# An antibody Fv against a Fic family protein

Let's begin with the surface that the binder covers. It belongs to a Fic family protein from Pseudomonadota, possibly a single domain of it, and consists of helices and connecting loops that mix charged, polar and aromatic side chains.

The target sequence: MDFSSPLRRCAAAPQIPRLLDVFERDCLAKYMPCRPDLDENLIRAIAVTHVEFILIHPFREGNGRLSRLLADVMAVQAGYVPLDYSSWERNKEAYFAAINQGLNCNYEPMEYWVRQALWT

The starting design, an antibody Fv: VH: QVQLVQSGAEVKKPGSSVKVSCKASGGSFSNSIISWVRQAPGQGLEWMGGILPLSGTTNYAQKFQGRVTITADESTSTAYMELSSLRSEDTAVYYCARKQRYNKDDEDDDEVLKMIWGQGTTVTVSS VL: QSALTQPASVSASPGQSITISCTGTSSDIGFMELVSWYQQHPGKAPKLLIFDNSIRASGVSHRFSGSKSGNTASLTISGLQAEDEADYYCSSLGASGHRVFGTGTKVTVL

Residues are numbered sequentially along each chain, without an antibody numbering scheme. Every structure and outcome here is a computed prediction, and none has been confirmed by experiment.

## The heavy-chain loops

Our first candidate puts phenylalanine in place of heavy-chain Arg101, in CDR-H3, and it ranks lower than the start. Neither design has a reliable pose, so contacts cannot tell us why. We keep the start.

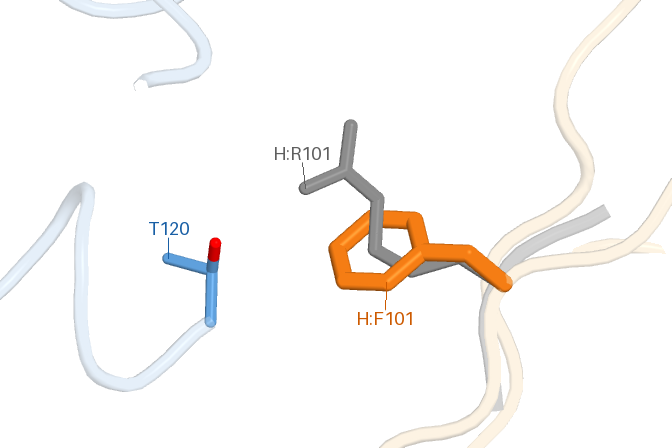
Phenylalanine in place of heavy-chain Arg101 near target Thr120, with the old binder laid onto the new pose; the old side chain is gray, the new one orange and the target's residues blue. Only one of the repeated predictions is pictured each time, with dashes for its possible hydrogen bonds; only those that persist from model to model count as bonds in the text.

Next comes arginine in place of heavy-chain Thr57, in CDR-H2, which is predicted to be beneficial. A credible pose now appears. The arginine forms a salt bridge with target Asp39, hydrogen-bonds to the backbone of Ala78 and rests against Tyr80. It probably supplies reach and positive charge that threonine lacks. This becomes the best design so far.

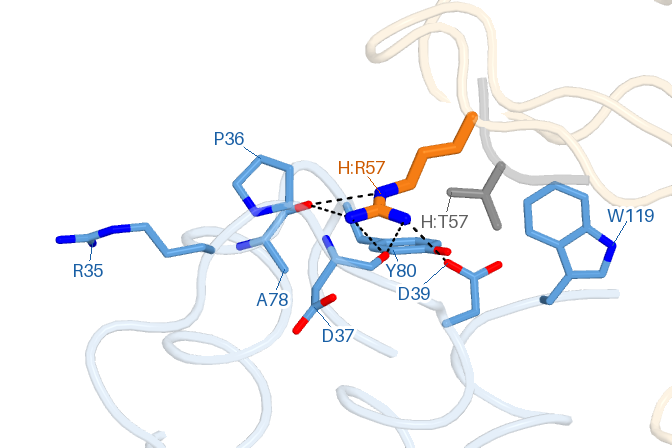
Arginine in place of heavy-chain Thr57, with target Asp39, Ala78 and Tyr80.

Now take three heavy-chain edits together: tyrosine in place of Asn31, glutamine in place of Asn59 and tyrosine in place of Arg101. The combination is predicted to be neutral. Tyr31 packs against target Val81 and Tyr101 hydrogen-bonds to target Asp84, where the old residues only grazed those partners. Gln59 lies against target Trp119, as asparagine did. The light chain gains some packing, while heavy-chain Ile33 loses target Thr120. Added contacts need not add up to a better design, and we leave these edits behind.

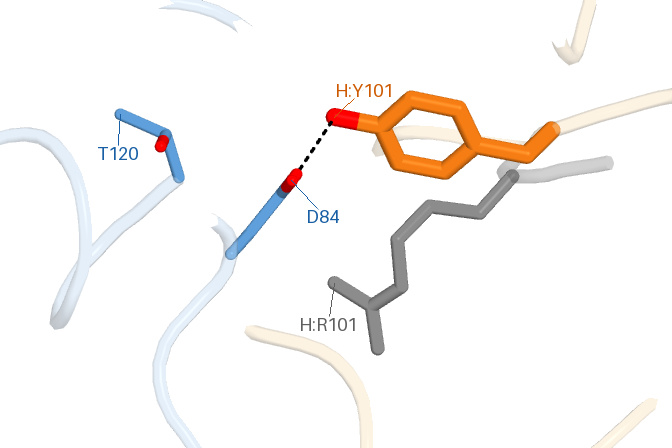
Tyrosine in place of heavy-chain Arg101, with target Asp84 and Thr120.

## Around CDR-L2 and CDR-H2

Threonine in place of light-chain Asp52, in CDR-L2, is predicted to diminish binding sharply. The aspartate makes a salt bridge with target Arg90 and hydrogen-bonds to Ser87 and Asn91. Threonine can hydrogen-bond but carries no charge, and with it no dependable pose remains. Aspartate stays.

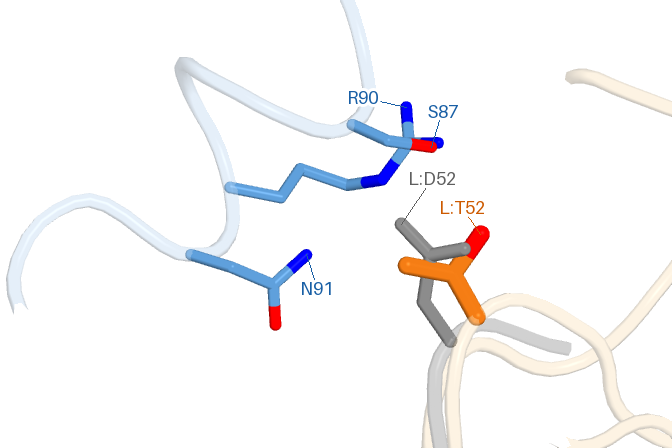
Threonine in place of light-chain Asp52, laid onto the earlier design's pose, with target Ser87, Arg90 and Asn91.

The next candidate combines proline in place of heavy-chain Ile33, valine in place of heavy-chain Arg57 and leucine in place of light-chain Phe31. It ranks far lower, and its pose is uncertain. Ile33 was packing against target Trp119 and Thr120, Phe31 against target Ala94, and Arg57 held the salt bridge to target Asp39. Losing that charge is a plausible cause, but we cannot separate the edits.

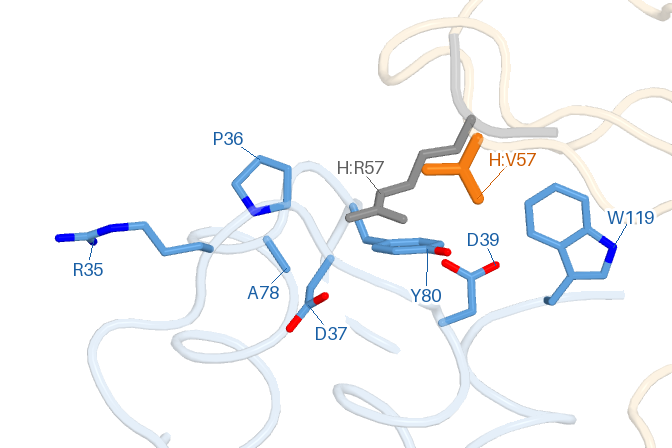
Valine in place of heavy-chain Arg57, laid onto the earlier design's pose, with target Asp39, Ala78 and Tyr80.

Consider histidine in place of heavy-chain Ser55, along with serine in place of Leu93 and tyrosine in place of Arg99 in the light chain. Together they are predicted to be very harmful. Ser55 was hydrogen-bonding to the backbone of target Gly79, Leu93 lay against target Arg115 and Gln116, and Arg99 had no lasting contact. Histidine may crowd the target's loop, or serine may leave a gap in CDR-L3. With no settled pose, the cause stays open.

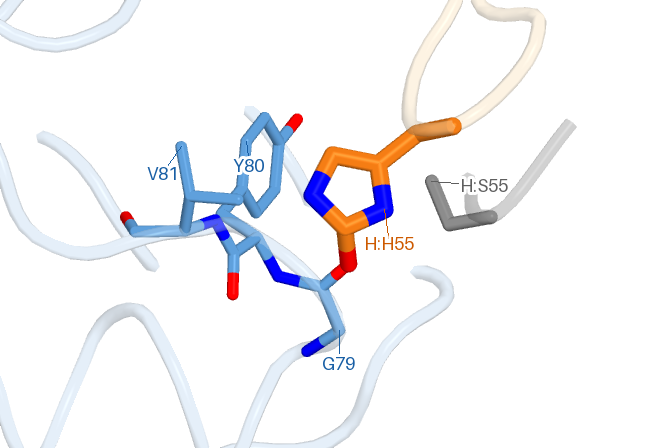
Histidine in place of heavy-chain Ser55, with target Gly79, Tyr80 and Val81.

Back in CDR-L2, leucine in place of light-chain Asp52 is predicted to be strongly deleterious. Leucine is roughly aspartate's shape, but its hydrocarbon side chain can neither pair with target Arg90 nor hydrogen-bond to Ser87 and Asn91. The binder is no longer placed reliably, which suggests that shape alone is insufficient here.

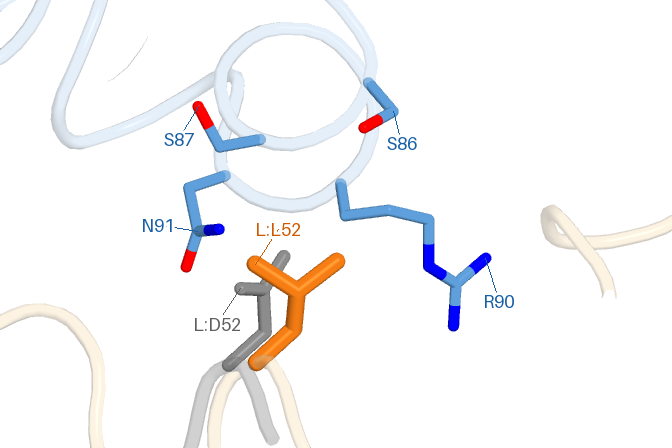
Leucine in place of light-chain Asp52, with target Ser87, Arg90 and Asn91.

What about tyrosine in place of heavy-chain Arg57? This candidate ranks far lower and has no trustworthy pose. A tyrosine could in principle pack against target Tyr80 and donate a hydrogen bond, but it cannot form the salt bridge to Asp39. This edit comes alone, so it points directly to the value of the arginine.

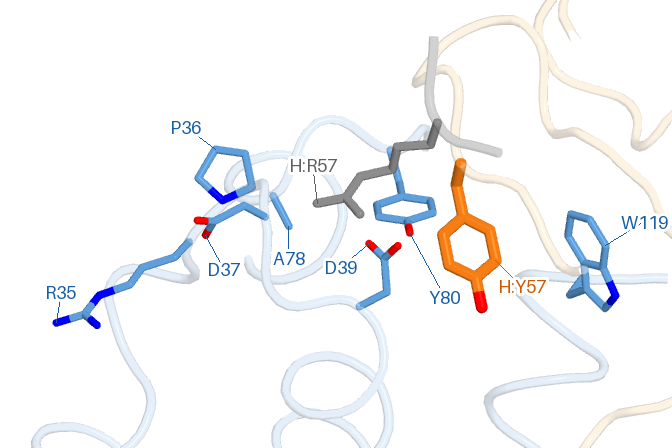
Tyrosine in place of heavy-chain Arg57, with target Asp39, Ala78 and Tyr80.

With serine in place of light-chain Asp52, predicted binding falls steeply. Even this small polar residue fails to preserve the pose. Threonine, leucine and serine differ in size and polarity, yet all lack a negative charge, so the likeliest common cause is the lost pairing with target Arg90.

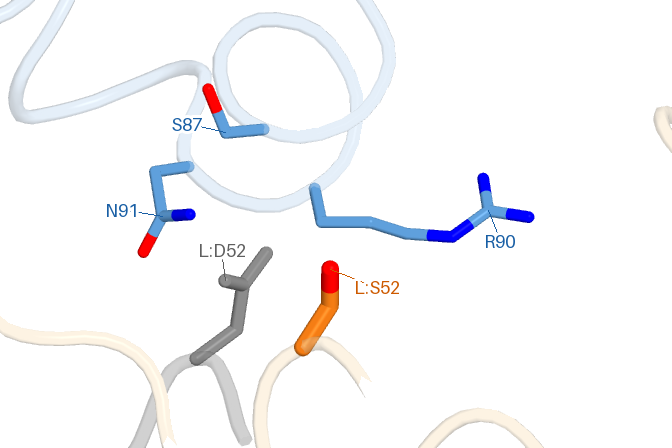
Serine in place of light-chain Asp52, with target Ser87, Arg90 and Asn91.

Then we have glycine in place of heavy-chain Arg57, with glutamate in place of Leu34 and valine in place of Ile55 in the light chain. The set is predicted to be highly deleterious, and no convincing pose emerges. Leu34, in CDR-L1, was packing against target Trp113 and Gln116, with its backbone hydrogen-bonded to Tyr112, while Ile55 only brushed target Arg90. Removing the arginine could be enough, though a charge beside the target's tryptophan may also be costly.

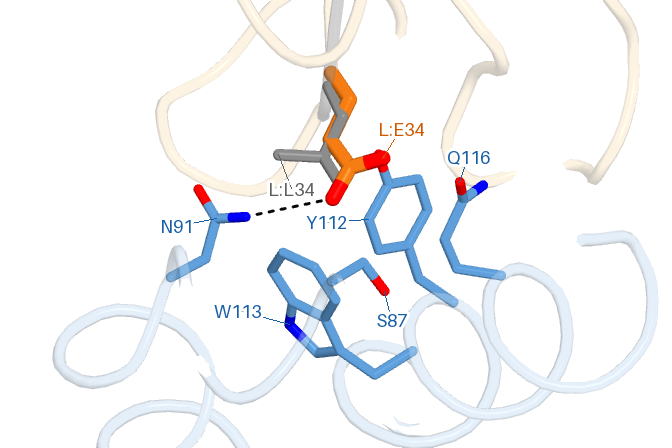
Glutamate in place of light-chain Leu34, with target Tyr112, Trp113 and Gln116.

Proline in place of heavy-chain Thr58 ranks lower. The threonine has only marginal contact with target Asp39 and Trp119, which hardly explains why the pose becomes uncertain. Perhaps proline's rigid backbone disturbs the neighboring Arg57. The best design so far still carries just the arginine edit.

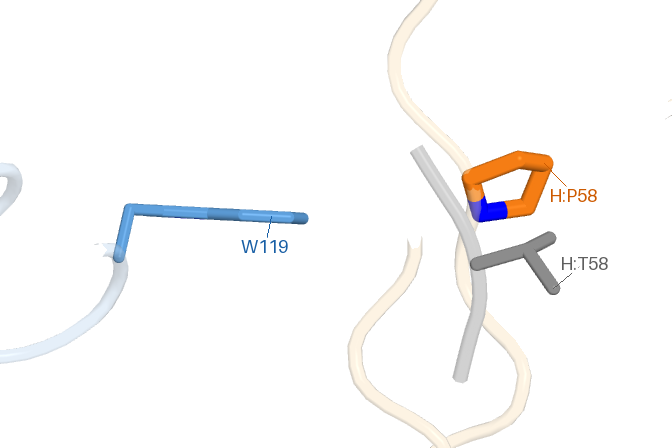
Proline in place of heavy-chain Thr58, with target Trp119.

## CDR-H3 and CDR-L3

Asparagine in place of heavy-chain Glu111, in CDR-H3, is predicted to boost binding greatly. The glutamate had no consistent partner. The asparagine packs against target Ser86 and Arg90, hydrogen-bonds to the backbone of Ser86, and bonds to Arg90 through both side chain and backbone. Heavy-chain Leu52 and Tyr102 also gain packing, against target Val81 and Ser86 respectively.

You might expect glutamate to suit a site near arginine. But this loop is already rich in acidic residues and the target's Glu89 is nearby, so a shorter, neutral amide may settle in more easily. We carry it forward.

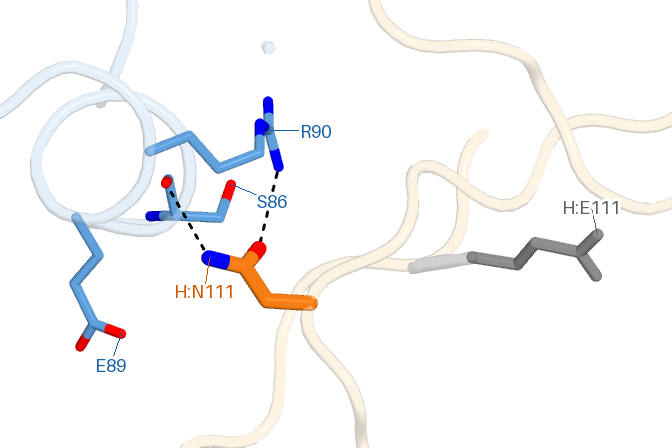
Asparagine in place of heavy-chain Glu111, with the old binder laid onto the new pose and target Ser86, Glu89 and Arg90 drawn.

The following candidate has lysine in place of Tyr102 and methionine in place of Lys104 in the heavy chain, plus serine in place of light-chain Gly97. It is predicted to be helpful. Lys102 keeps the backbone hydrogen bond to target Asp84 but gives up the packing against Ser86. Met104 rests against target Arg68 and Tyr85, where lysine found no stable contact, perhaps because an uncharged chain sits more comfortably beside arginine. Ser97, in CDR-L3, packs against target Arg115 and Trp119, whereas glycine only skimmed Arg115.

Elsewhere in the heavy chain, Arg57 gains a hydrogen bond to the backbone of target Gly79, and Arg101 to those of Ala117 and Leu118. Asn111 loses its hold on target Ser86, and Leu52 on target Tyr80. No single edit can take the credit, and all three join the best design so far.

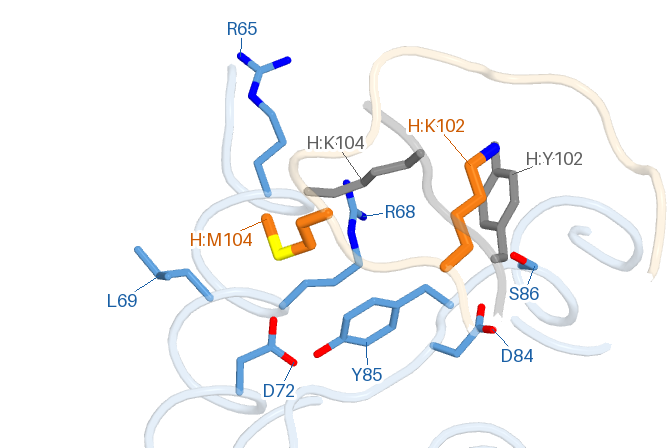
Lysine in place of heavy-chain Tyr102 and methionine in place of heavy-chain Lys104, with target Arg68, Asp84, Tyr85 and Ser86.

Serine in place of light-chain Ala95 is predicted to be harmless, but no improvement. Alanine had no persistent contact, and serine only just reaches target Arg115, while light-chain Phe31 picks up packing against target Pro109. The position seems peripheral, and alanine stays.

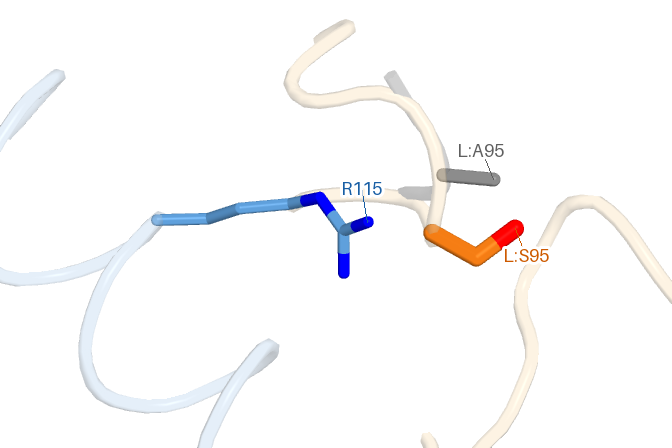
Serine in place of light-chain Ala95, with target Arg115.

## The whole interface

The best design overall carries Arg57, Lys102, Met104 and Asn111 in the heavy chain and Ser97 in the light chain. It ranks far higher than the start, although its predicted interface is only moderately confident.

Its sequence: VH: QVQLVQSGAEVKKPGSSVKVSCKASGGSFSNSIISWVRQAPGQGLEWMGGILPLSGRTNYAQKFQGRVTITADESTSTAYMELSSLRSEDTAVYYCARKQRKNMDDEDDDNVLKMIWGQGTTVTVSS VL: QSALTQPASVSASPGQSITISCTGTSSDIGFMELVSWYQQHPGKAPKLLIFDNSIRASGVSHRFSGSKSGNTASLTISGLQAEDEADYYCSSLGASSHRVFGTGTKVTVL

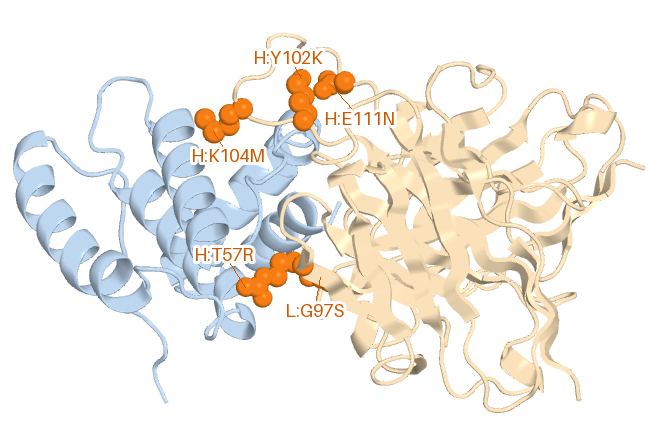
The whole final complex, with the target pale blue, the binder pale orange and the side chains that differ from the start as orange spheres.

So what does this target want? The predictions favor two charge pairs: arginine at heavy-chain 57 facing target Asp39, and aspartate at light-chain 52 facing target Arg90. They also favor a small neutral amide at heavy-chain 111, beside that same Arg90. Methionine at heavy-chain 104, lysine at heavy-chain 102 and serine at light-chain 97 are supported only as a group.

Around these, the modelled interface uses hydrophobic side chains: heavy-chain Ile33 and Leu52 on target Trp119, light-chain Leu34 on target Tyr112 and Trp113, and light-chain Leu93 along target Arg115 and Gln116. Heavy-chain Lys99 pairs with target Asp84, and heavy-chain Arg101 bonds to the target's backbone, though these roles rest mainly on the computed structure. The predictions argue against uncharged replacements in either of the two key charge pairs, against glutamate at heavy-chain 111, and against proline at heavy-chain 58.